Engineer: Which surface of the target does the binder cover?

Analyst: A mostly helical patch, with adjoining loop residues, on a bacterial stress-response A/B barrel domain-containing protein. Every structure and binding outcome here is computed, not measured.

Engineer: The target sequence is: MIHHIVLFRLKPGITWDSPEVRAAEELQERMGEEIPDLRAWTCGRNITDRAAAHDYAVLGLLDDEAALARYLAHPFHRRTAEAWTALSDRVLADIPARPAPPTTRFPHHPEGDSRVRTR

The starting 84-residue minibinder is: NKNGGKMYLTVLKAVKLKDMTAYLFRGDDGEVVIVILKNGVEAFFAKLNKDFSLSSVFYFDVTEKDKEDIKELVEELKEWLKEQ

Folding the sequences together gives this model.
């Protein structure tokens, strides 16, 4: 399984008050409902004030490389990615996922975010 | 739409060349798309029209040498689909 991780930084002069940014945020929030290959989906705004922090993060759980390719090809993903490319810069990582041990379920997510799930 | 609005993509064919894997997908709406991953990272996307022309063509961080390999993979997927 794959953890698909993307961090976004809003471009200079773009803020969370913009209706365009809010519309793009809504697309990210719908990703897990729209794309069948996503076993899990977590997204949200940064809550810390640190120089290294980005502004927004998404975390997707996918079965394999073919699932990742289907996710990337999906019309809803392409619409969402287009919107965020106009508003932000991004960095990403795709890393191996494994079953979470029972002791790794520490609460550290805001309400409404899903925990990382293995299956 | 089908299944409550979700779009499902089916893998029709996958082809490997060097460090690239090309996927041919069909959506529930009958639309056909090509995605090529280089070392697991998206390198190419295109919509494959019914006349086998490409639309919505995107390259992602690829060299001119990569584009030669991508062209070969795309033609192989087109040839495979024509025989189905």
């Amino acid at each position: 399984m794959i953890h698909h991780i993307v961090l976004f930084r809003l471009k200079p002069g773009i803020t969370w008050d913009s209706p365009e940014v809010r519309a793009a945020e809504e697309l990210q929030e719908r990703m897990g409902e729209e794309i069948p290959d996503l076993r899990a989906w977590t997204c949200g705004r940064n809550i810390t004030d640190r120089a290294a922090a980005h502004d927004y993060a998404v975390l997707g759980l996918l079965d394999d490389e073919a699932a990742l390719a289907r996710y990337l090809a999906h019309p809803f993903h392409r619409r969402t990615a287009e919107a965020w490319t106009a508003l932000s810069d991004r960095v990403l990582a795709d890393i191996p996922a494994r079953p979470a041990p029972p002791t790794t379920r520490f609460p550290h997510h805001p309400e409404g975010d899903s925990r990382v799930r293995t299956r | 739409n089908k299944n409550g609005g979700k779009m499902y993509l089916t893998v029709l064919k996958a082809v490997k060349l060097k460090d690239m894997t090309a996927y041919l997908f069909r959506g529930d709406d009958g639309e056909v798309v090509i995605v090529i991953l280089k070392n697991g990272v998206e390198a190419f996307f295109a919509k494959l029209n019914k006349d086998f022309s490409l639309s919505s063509v995107f390259y992602f961080d690829v060299t001119e040498k990569d584009k030669e390999d991508i062209k070969e993979l795309v033609e192989e997927l087109k040839e495979w689909l024509k025989e189905q």

Analyst: The binder's strands lie across the target stretch from E65 to R78, and a binder loop reaches target P36 and H74. This design is the current lead until a variant beats it. All swaps are in the binder.

Engineer: The first trial is V35->I + E42->N. V35, on strand 3, touches target A73, and E42, on strand 4, touches target L72. Does predicted binding survive intact?

Analyst: No, it weakens. The variant has no reliable placement on the target, and the effects of the two swaps cannot be separated.

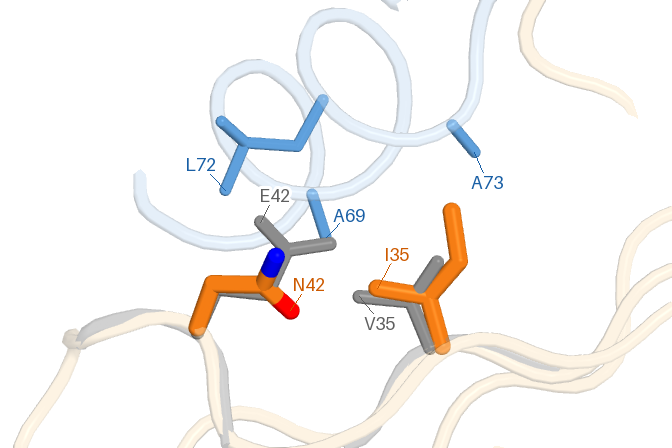
V35->I + E42->N overlaid on the earlier pose, with old side chains gray, new ones orange and target A69, L72 and A73 blue. Each close-up shows one of several predicted models, with close polar atoms joined by dashes; the text goes by what most predictions agree on, which may be fewer bonds.

Engineer: F25, on strand 2, rests against target A69, R70 and A73. Is F25->Y beneficial, detrimental or neutral?

Analyst: Detrimental, in the prediction, and the bound arrangement is uncertain. The added hydroxyl may be hard to accommodate against the alanines' methyl groups.

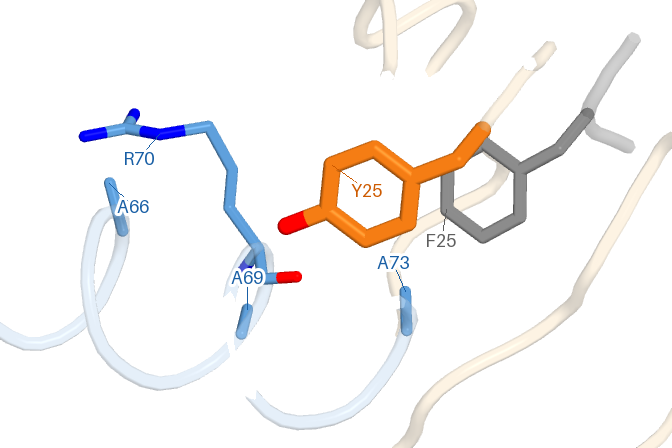
F25->Y beside target A66, A69, R70 and A73.

Engineer: Does E42->F, replacing the glutamate against target L72, hurt binding?

Analyst: Yes, it is predicted to hurt. No dependable complex emerges. A neighboring leucine might seem to invite a hydrophobic ring, but this position may need polarity.

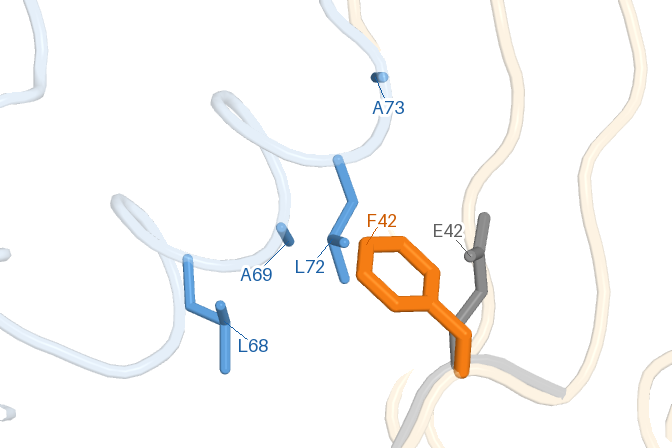
E42->F overlaid on the earlier pose, with target L68, A69, L72 and A73.

Engineer: Tell me whether F25->E, putting an acid where the ring meets target A69, R70 and A73, improves affinity.

Analyst: No, predicted affinity drops, and the new contacts are unclear. Burying a charge against alanines probably costs more than pairing with R70 could repay.

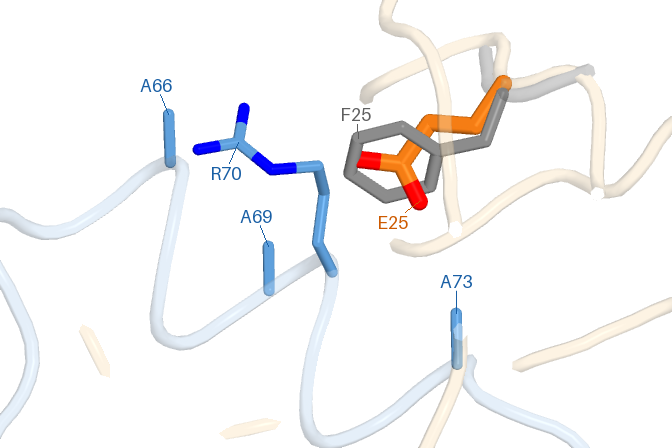
F25->E overlaid on the earlier pose, with target A66, A69, R70 and A73.

Engineer: L9, on strand 1, lies against target R70 and A73. Does L9->D improve complementarity?

Analyst: No, modelled binding worsens, with no settled docking. Leucine likely covers the alanine and the arginine's hydrocarbon stem, which short, charged aspartate would do poorly.

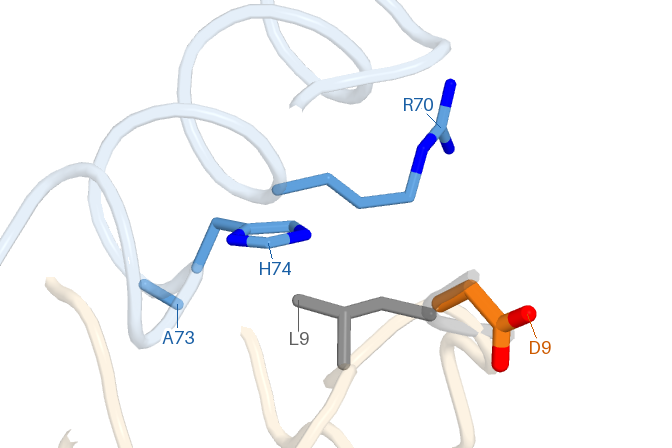
L9->D near target R70, A73 and H74.

Engineer: F25->Y + V35->F enlarges two side chains that both touch target A73. Does binding survive intact?

Analyst: No, it is predicted to weaken, and the binder cannot be placed with confidence. Crowding is plausible, but F25->Y already loses alone, so the part played by V35->F is unknown.

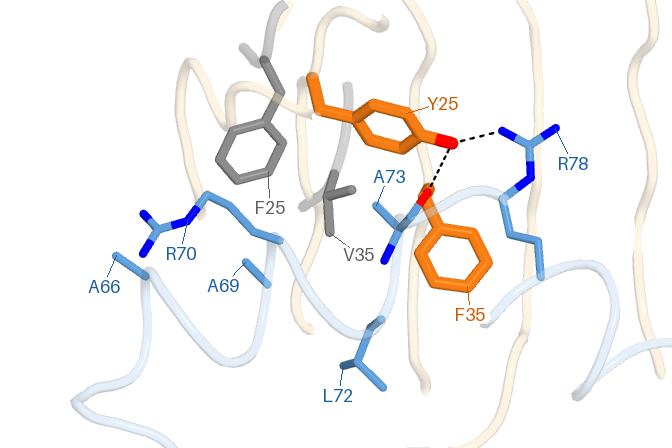
F25->Y + V35->F with target A69, R70, L72, A73 and their neighbors.

Engineer: Loop residue G5 grazes target E34, while L9 contacts target R70 and A73. Choose a label for G5->R + L9->Y: beneficial, detrimental or neutral.

Analyst: Detrimental, as computed. There is no trustworthy pose to explain it. Lost glycine flexibility or the bulkier tyrosine could be responsible.

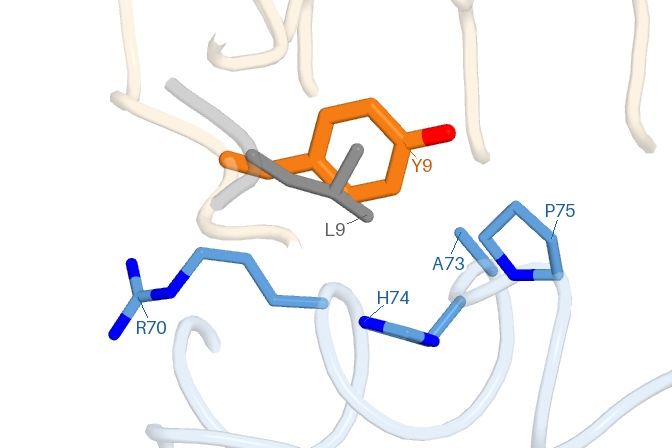
L9->Y near target R70, A73, H74 and P75.

Engineer: Y23, on strand 2, hydrogen-bonds to target E65 and covers A66 and A69. Does Y23->E hurt binding?

Analyst: Yes, it hurts predicted binding and leaves the geometry unresolved. Glutamate gives up both the ring and the hydrogen-bond donor, and probably repels E65.

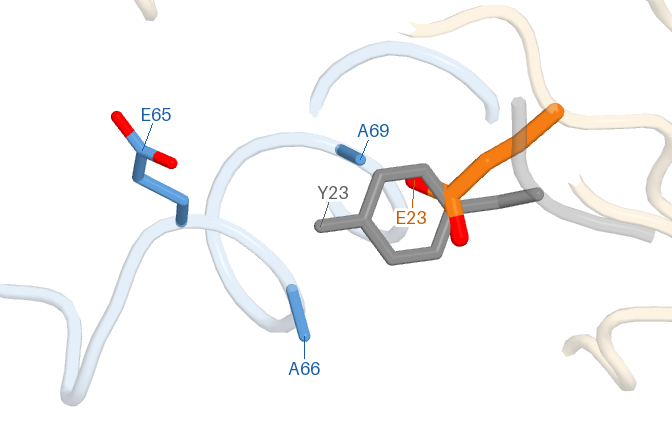
Y23->E beside target E65, A66 and A69.

Engineer: Does E42->M, a flexible nonpolar replacement beside target L72, improve affinity?

Analyst: No, expected affinity drops, again without a credible pose. Phenylalanine and methionine each lose alone, which suggests the carboxylate matters.

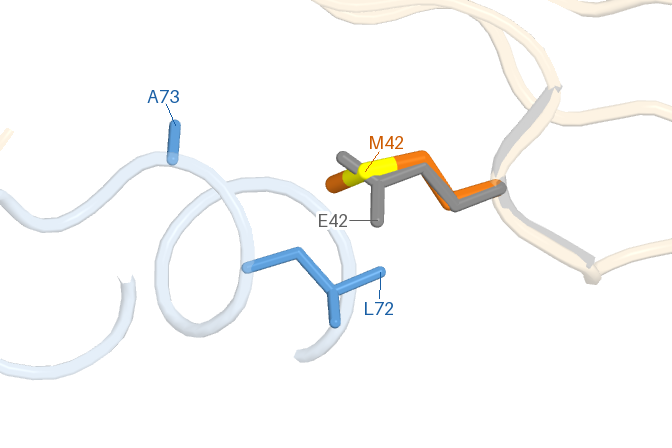
E42->M overlaid on the earlier pose, with target L72 and A73.

Engineer: Does F25->I, removing the ring over target A69, R70 and A73, improve complementarity?

Analyst: Yes, predicted binding improves greatly, and this becomes the current lead. I25 keeps A69 and R70 but releases A73. Binder V11 now meets target R70, binder Y23 adds packing against target E65, and binder V35 reaches target A69, while binder M7 leaves target P75. A smaller hydrophobic side chain probably lets the surrounding sheet settle closer to the helix.

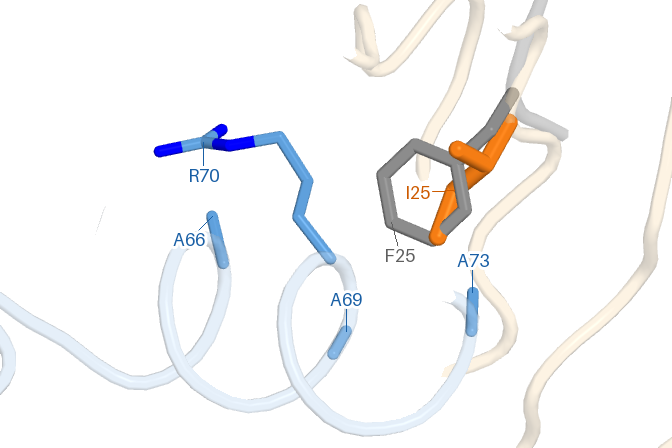
F25->I beside target A66, A69, R70 and A73.

Engineer: K6, in the binder's loop, leans on target P36. Does binding survive K6->R intact?

Analyst: Yes, intact, with about the same predicted strength. Arginine touches target E33 as well as P36, apparently to little benefit. The current lead keeps K6.

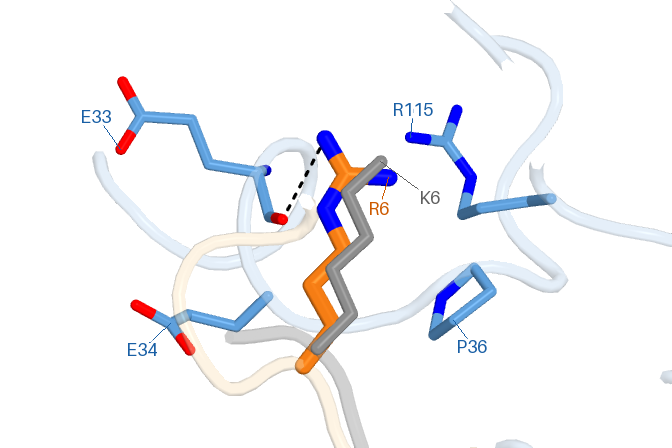
K6->R with the old binder overlaid on the new pose, near target E33, E34, P36 and R115.

Engineer: V11, on strand 1, rests on target R70, and F58, on strand 6, now only brushes target R78. Is V11->T + F58->E beneficial, detrimental or neutral?

Analyst: Beneficial, by prediction, and both swaps join I25 in the current lead. T11 hydrogen-bonds to R70, and E58 forms a salt bridge with R78. Polar partners plausibly suit the arginines' charged tips, though neither swap can take the credit alone.

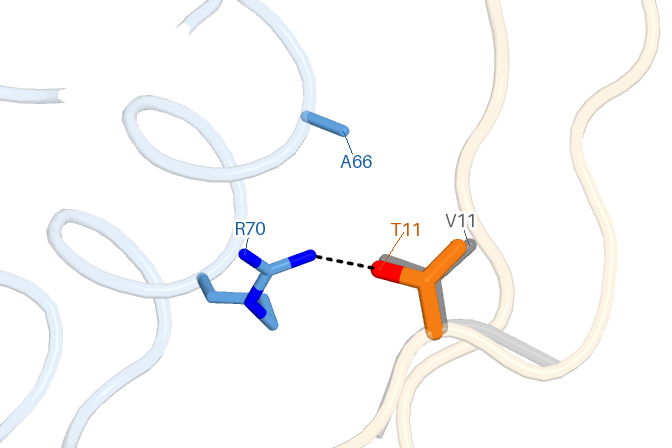
V11->T near target A66 and R70.

Engineer: Does E58->N, removing the charge paired with target R78, hurt binding?

Analyst: No, computed binding is essentially unchanged. Asparagine hardly reaches R78, so that salt bridge seems dispensable. E58 stays.

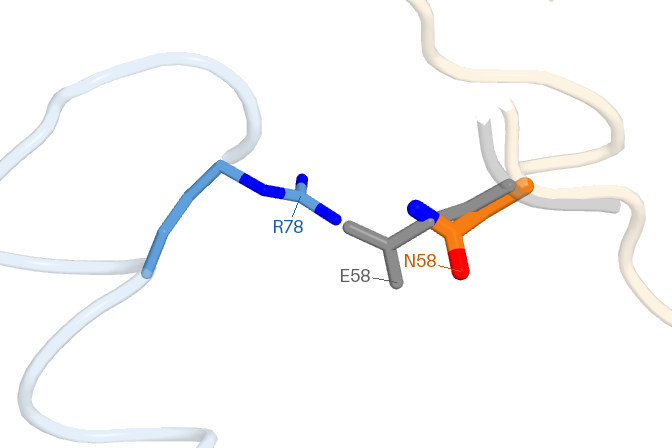
E58->N beside target R78.

Engineer: T11 hydrogen-bonds to target R70, and I25 contacts target A69 and R70. Tell me whether T11->V + I25->L improves affinity.

Analyst: No, predicted affinity drops. V11 touches R70 without the hydrogen bond, and L25 keeps R70 but loses A69. Either the missing hydroxyl or leucine's different branching could account for it.

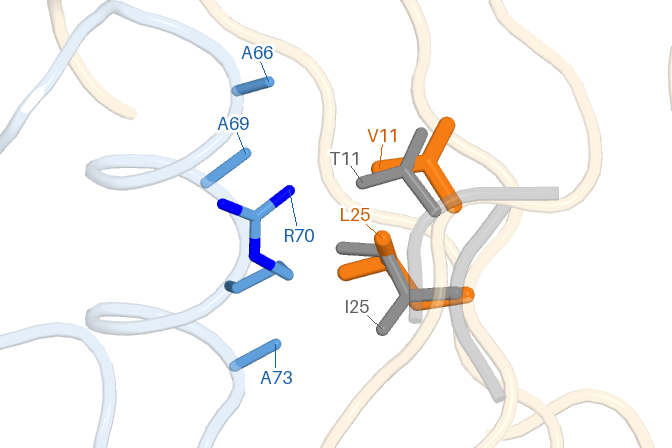
T11->V + I25->L with target A66, A69, R70 and A73.

Engineer: Loop residue Y8 sits against target P36. Does Y8->A improve complementarity?

Analyst: No, modelled binding is about unchanged. Alanine only skims the proline, so the ring's contact probably contributes little. The current lead retains Y8.

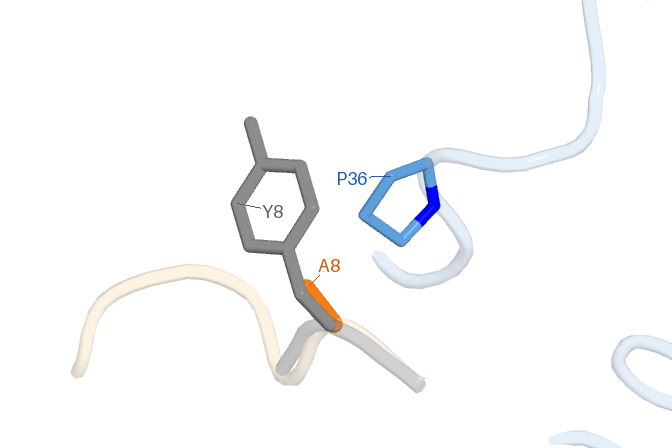
Y8->A beside target P36.

Engineer: In the current lead, E42 touches target L72 and also forms a salt bridge with R78. F45, on the same strand, contacts target A73 and R78. Does binding survive E42->W + F45->Q intact?

Analyst: No, it weakens in the prediction. W42 meets target L72 and H77 but cannot make the salt bridge, and Q45 keeps R78 while losing A73. Lost charge pairing, lost nonpolar cover or both may be the cause.

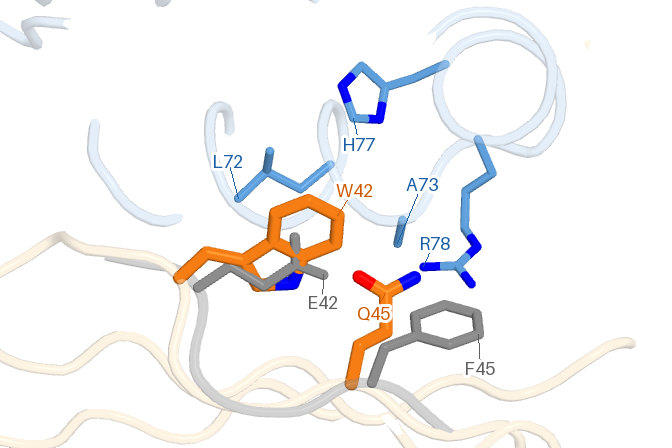
E42->W + F45->Q with target L72, A73, H77 and R78.

Engineer: Does E58->Q, turning the acid paired with target R78 into an amide, hurt binding?

Analyst: No, predicted binding holds about level. Glutamine hydrogen-bonds to R78 instead, further suggesting that this position needs no charge. The swap is not carried forward.

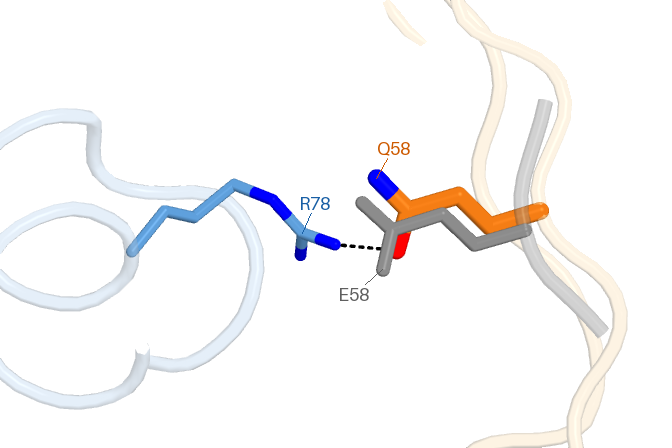
E58->Q beside target R78.

Engineer: L37, on strand 3, lies against target E65. Does L37->K improve affinity?

Analyst: No, predicted affinity drops sharply. Lysine does form a salt bridge with E65, while binder M7 shifts its packing from target H74 to P75. The new ion pair probably fails to repay the loss of leucine's packing and the cost of drawing a charge out of water.

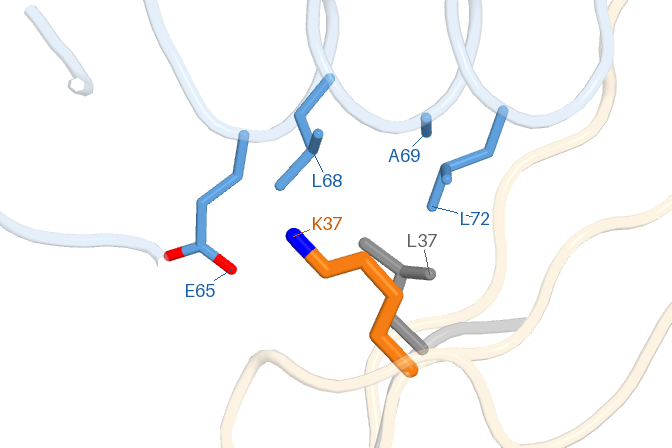
L37->K near target E65, L68, A69 and L72.

Engineer: I25 contacts target A69 and R70, while K47, on strand 4, has no consistent target contact. Does I25->F + K47->D improve complementarity?

Analyst: No, modelled binding worsens greatly. F25 regains target A73 and binder L37 regains target A69, while D47 makes no lasting contact, so more contacts need not mean a better fit. The earlier result for F25->I alone points to the ring, although K47->D may contribute.

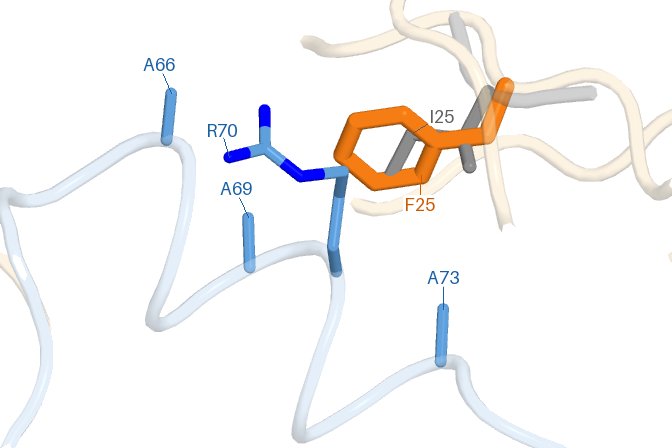
I25->F beside target A66, A69, R70 and A73.

Engineer: Which design is best overall?

Analyst: The one carrying V11->T + F25->I + F58->E, which has a confidently modelled interface and is predicted to bind far better than the start. Its sequence is: NKNGGKMYLTTLKAVKLKDMTAYLIRGDDGEVVIVILKNGVEAFFAKLNKDFSLSSVEYFDVTEKDKEDIKELVEELKEWLKEQ

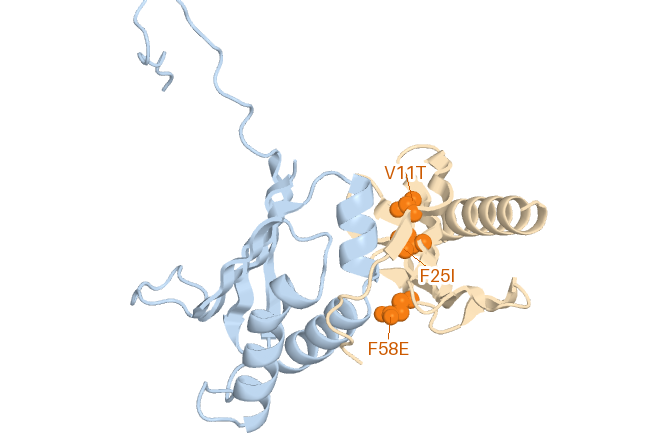
The whole final complex, with the target pale blue, the binder pale orange and the changed side chains T11, I25 and E58 as orange spheres.

Engineer: What does this target want from a binder?

Analyst: The predictions favor a close-fitting nonpolar face over target A69, R70 and A73. Alanines make a shallow surface with little apparent room for a protruding ring at binder position 25, where isoleucine gives the clearest gain. Binder L9 and L37 are favored over the charged replacements tried. V35 and F45 complete that face, though neither is varied alone.

Around it, the predictions favor polar partners: binder Y23 for target E65, an acid at binder 42 near target L72 and R78, and possibly binder T11 for target R70. Binder position 58 accepts glutamate, glutamine or asparagine. In the binder's loop, M7 makes a backbone hydrogen bond to target H74, and positions 6 and 8 tolerate the swaps tried.

They disfavor aromatics or an acid at binder 25, an acid at 23, and hydrophobic replacements at 42. They also disfavor trading packing for charge at 9 or 37 merely because an opposite charge lies nearby on the target.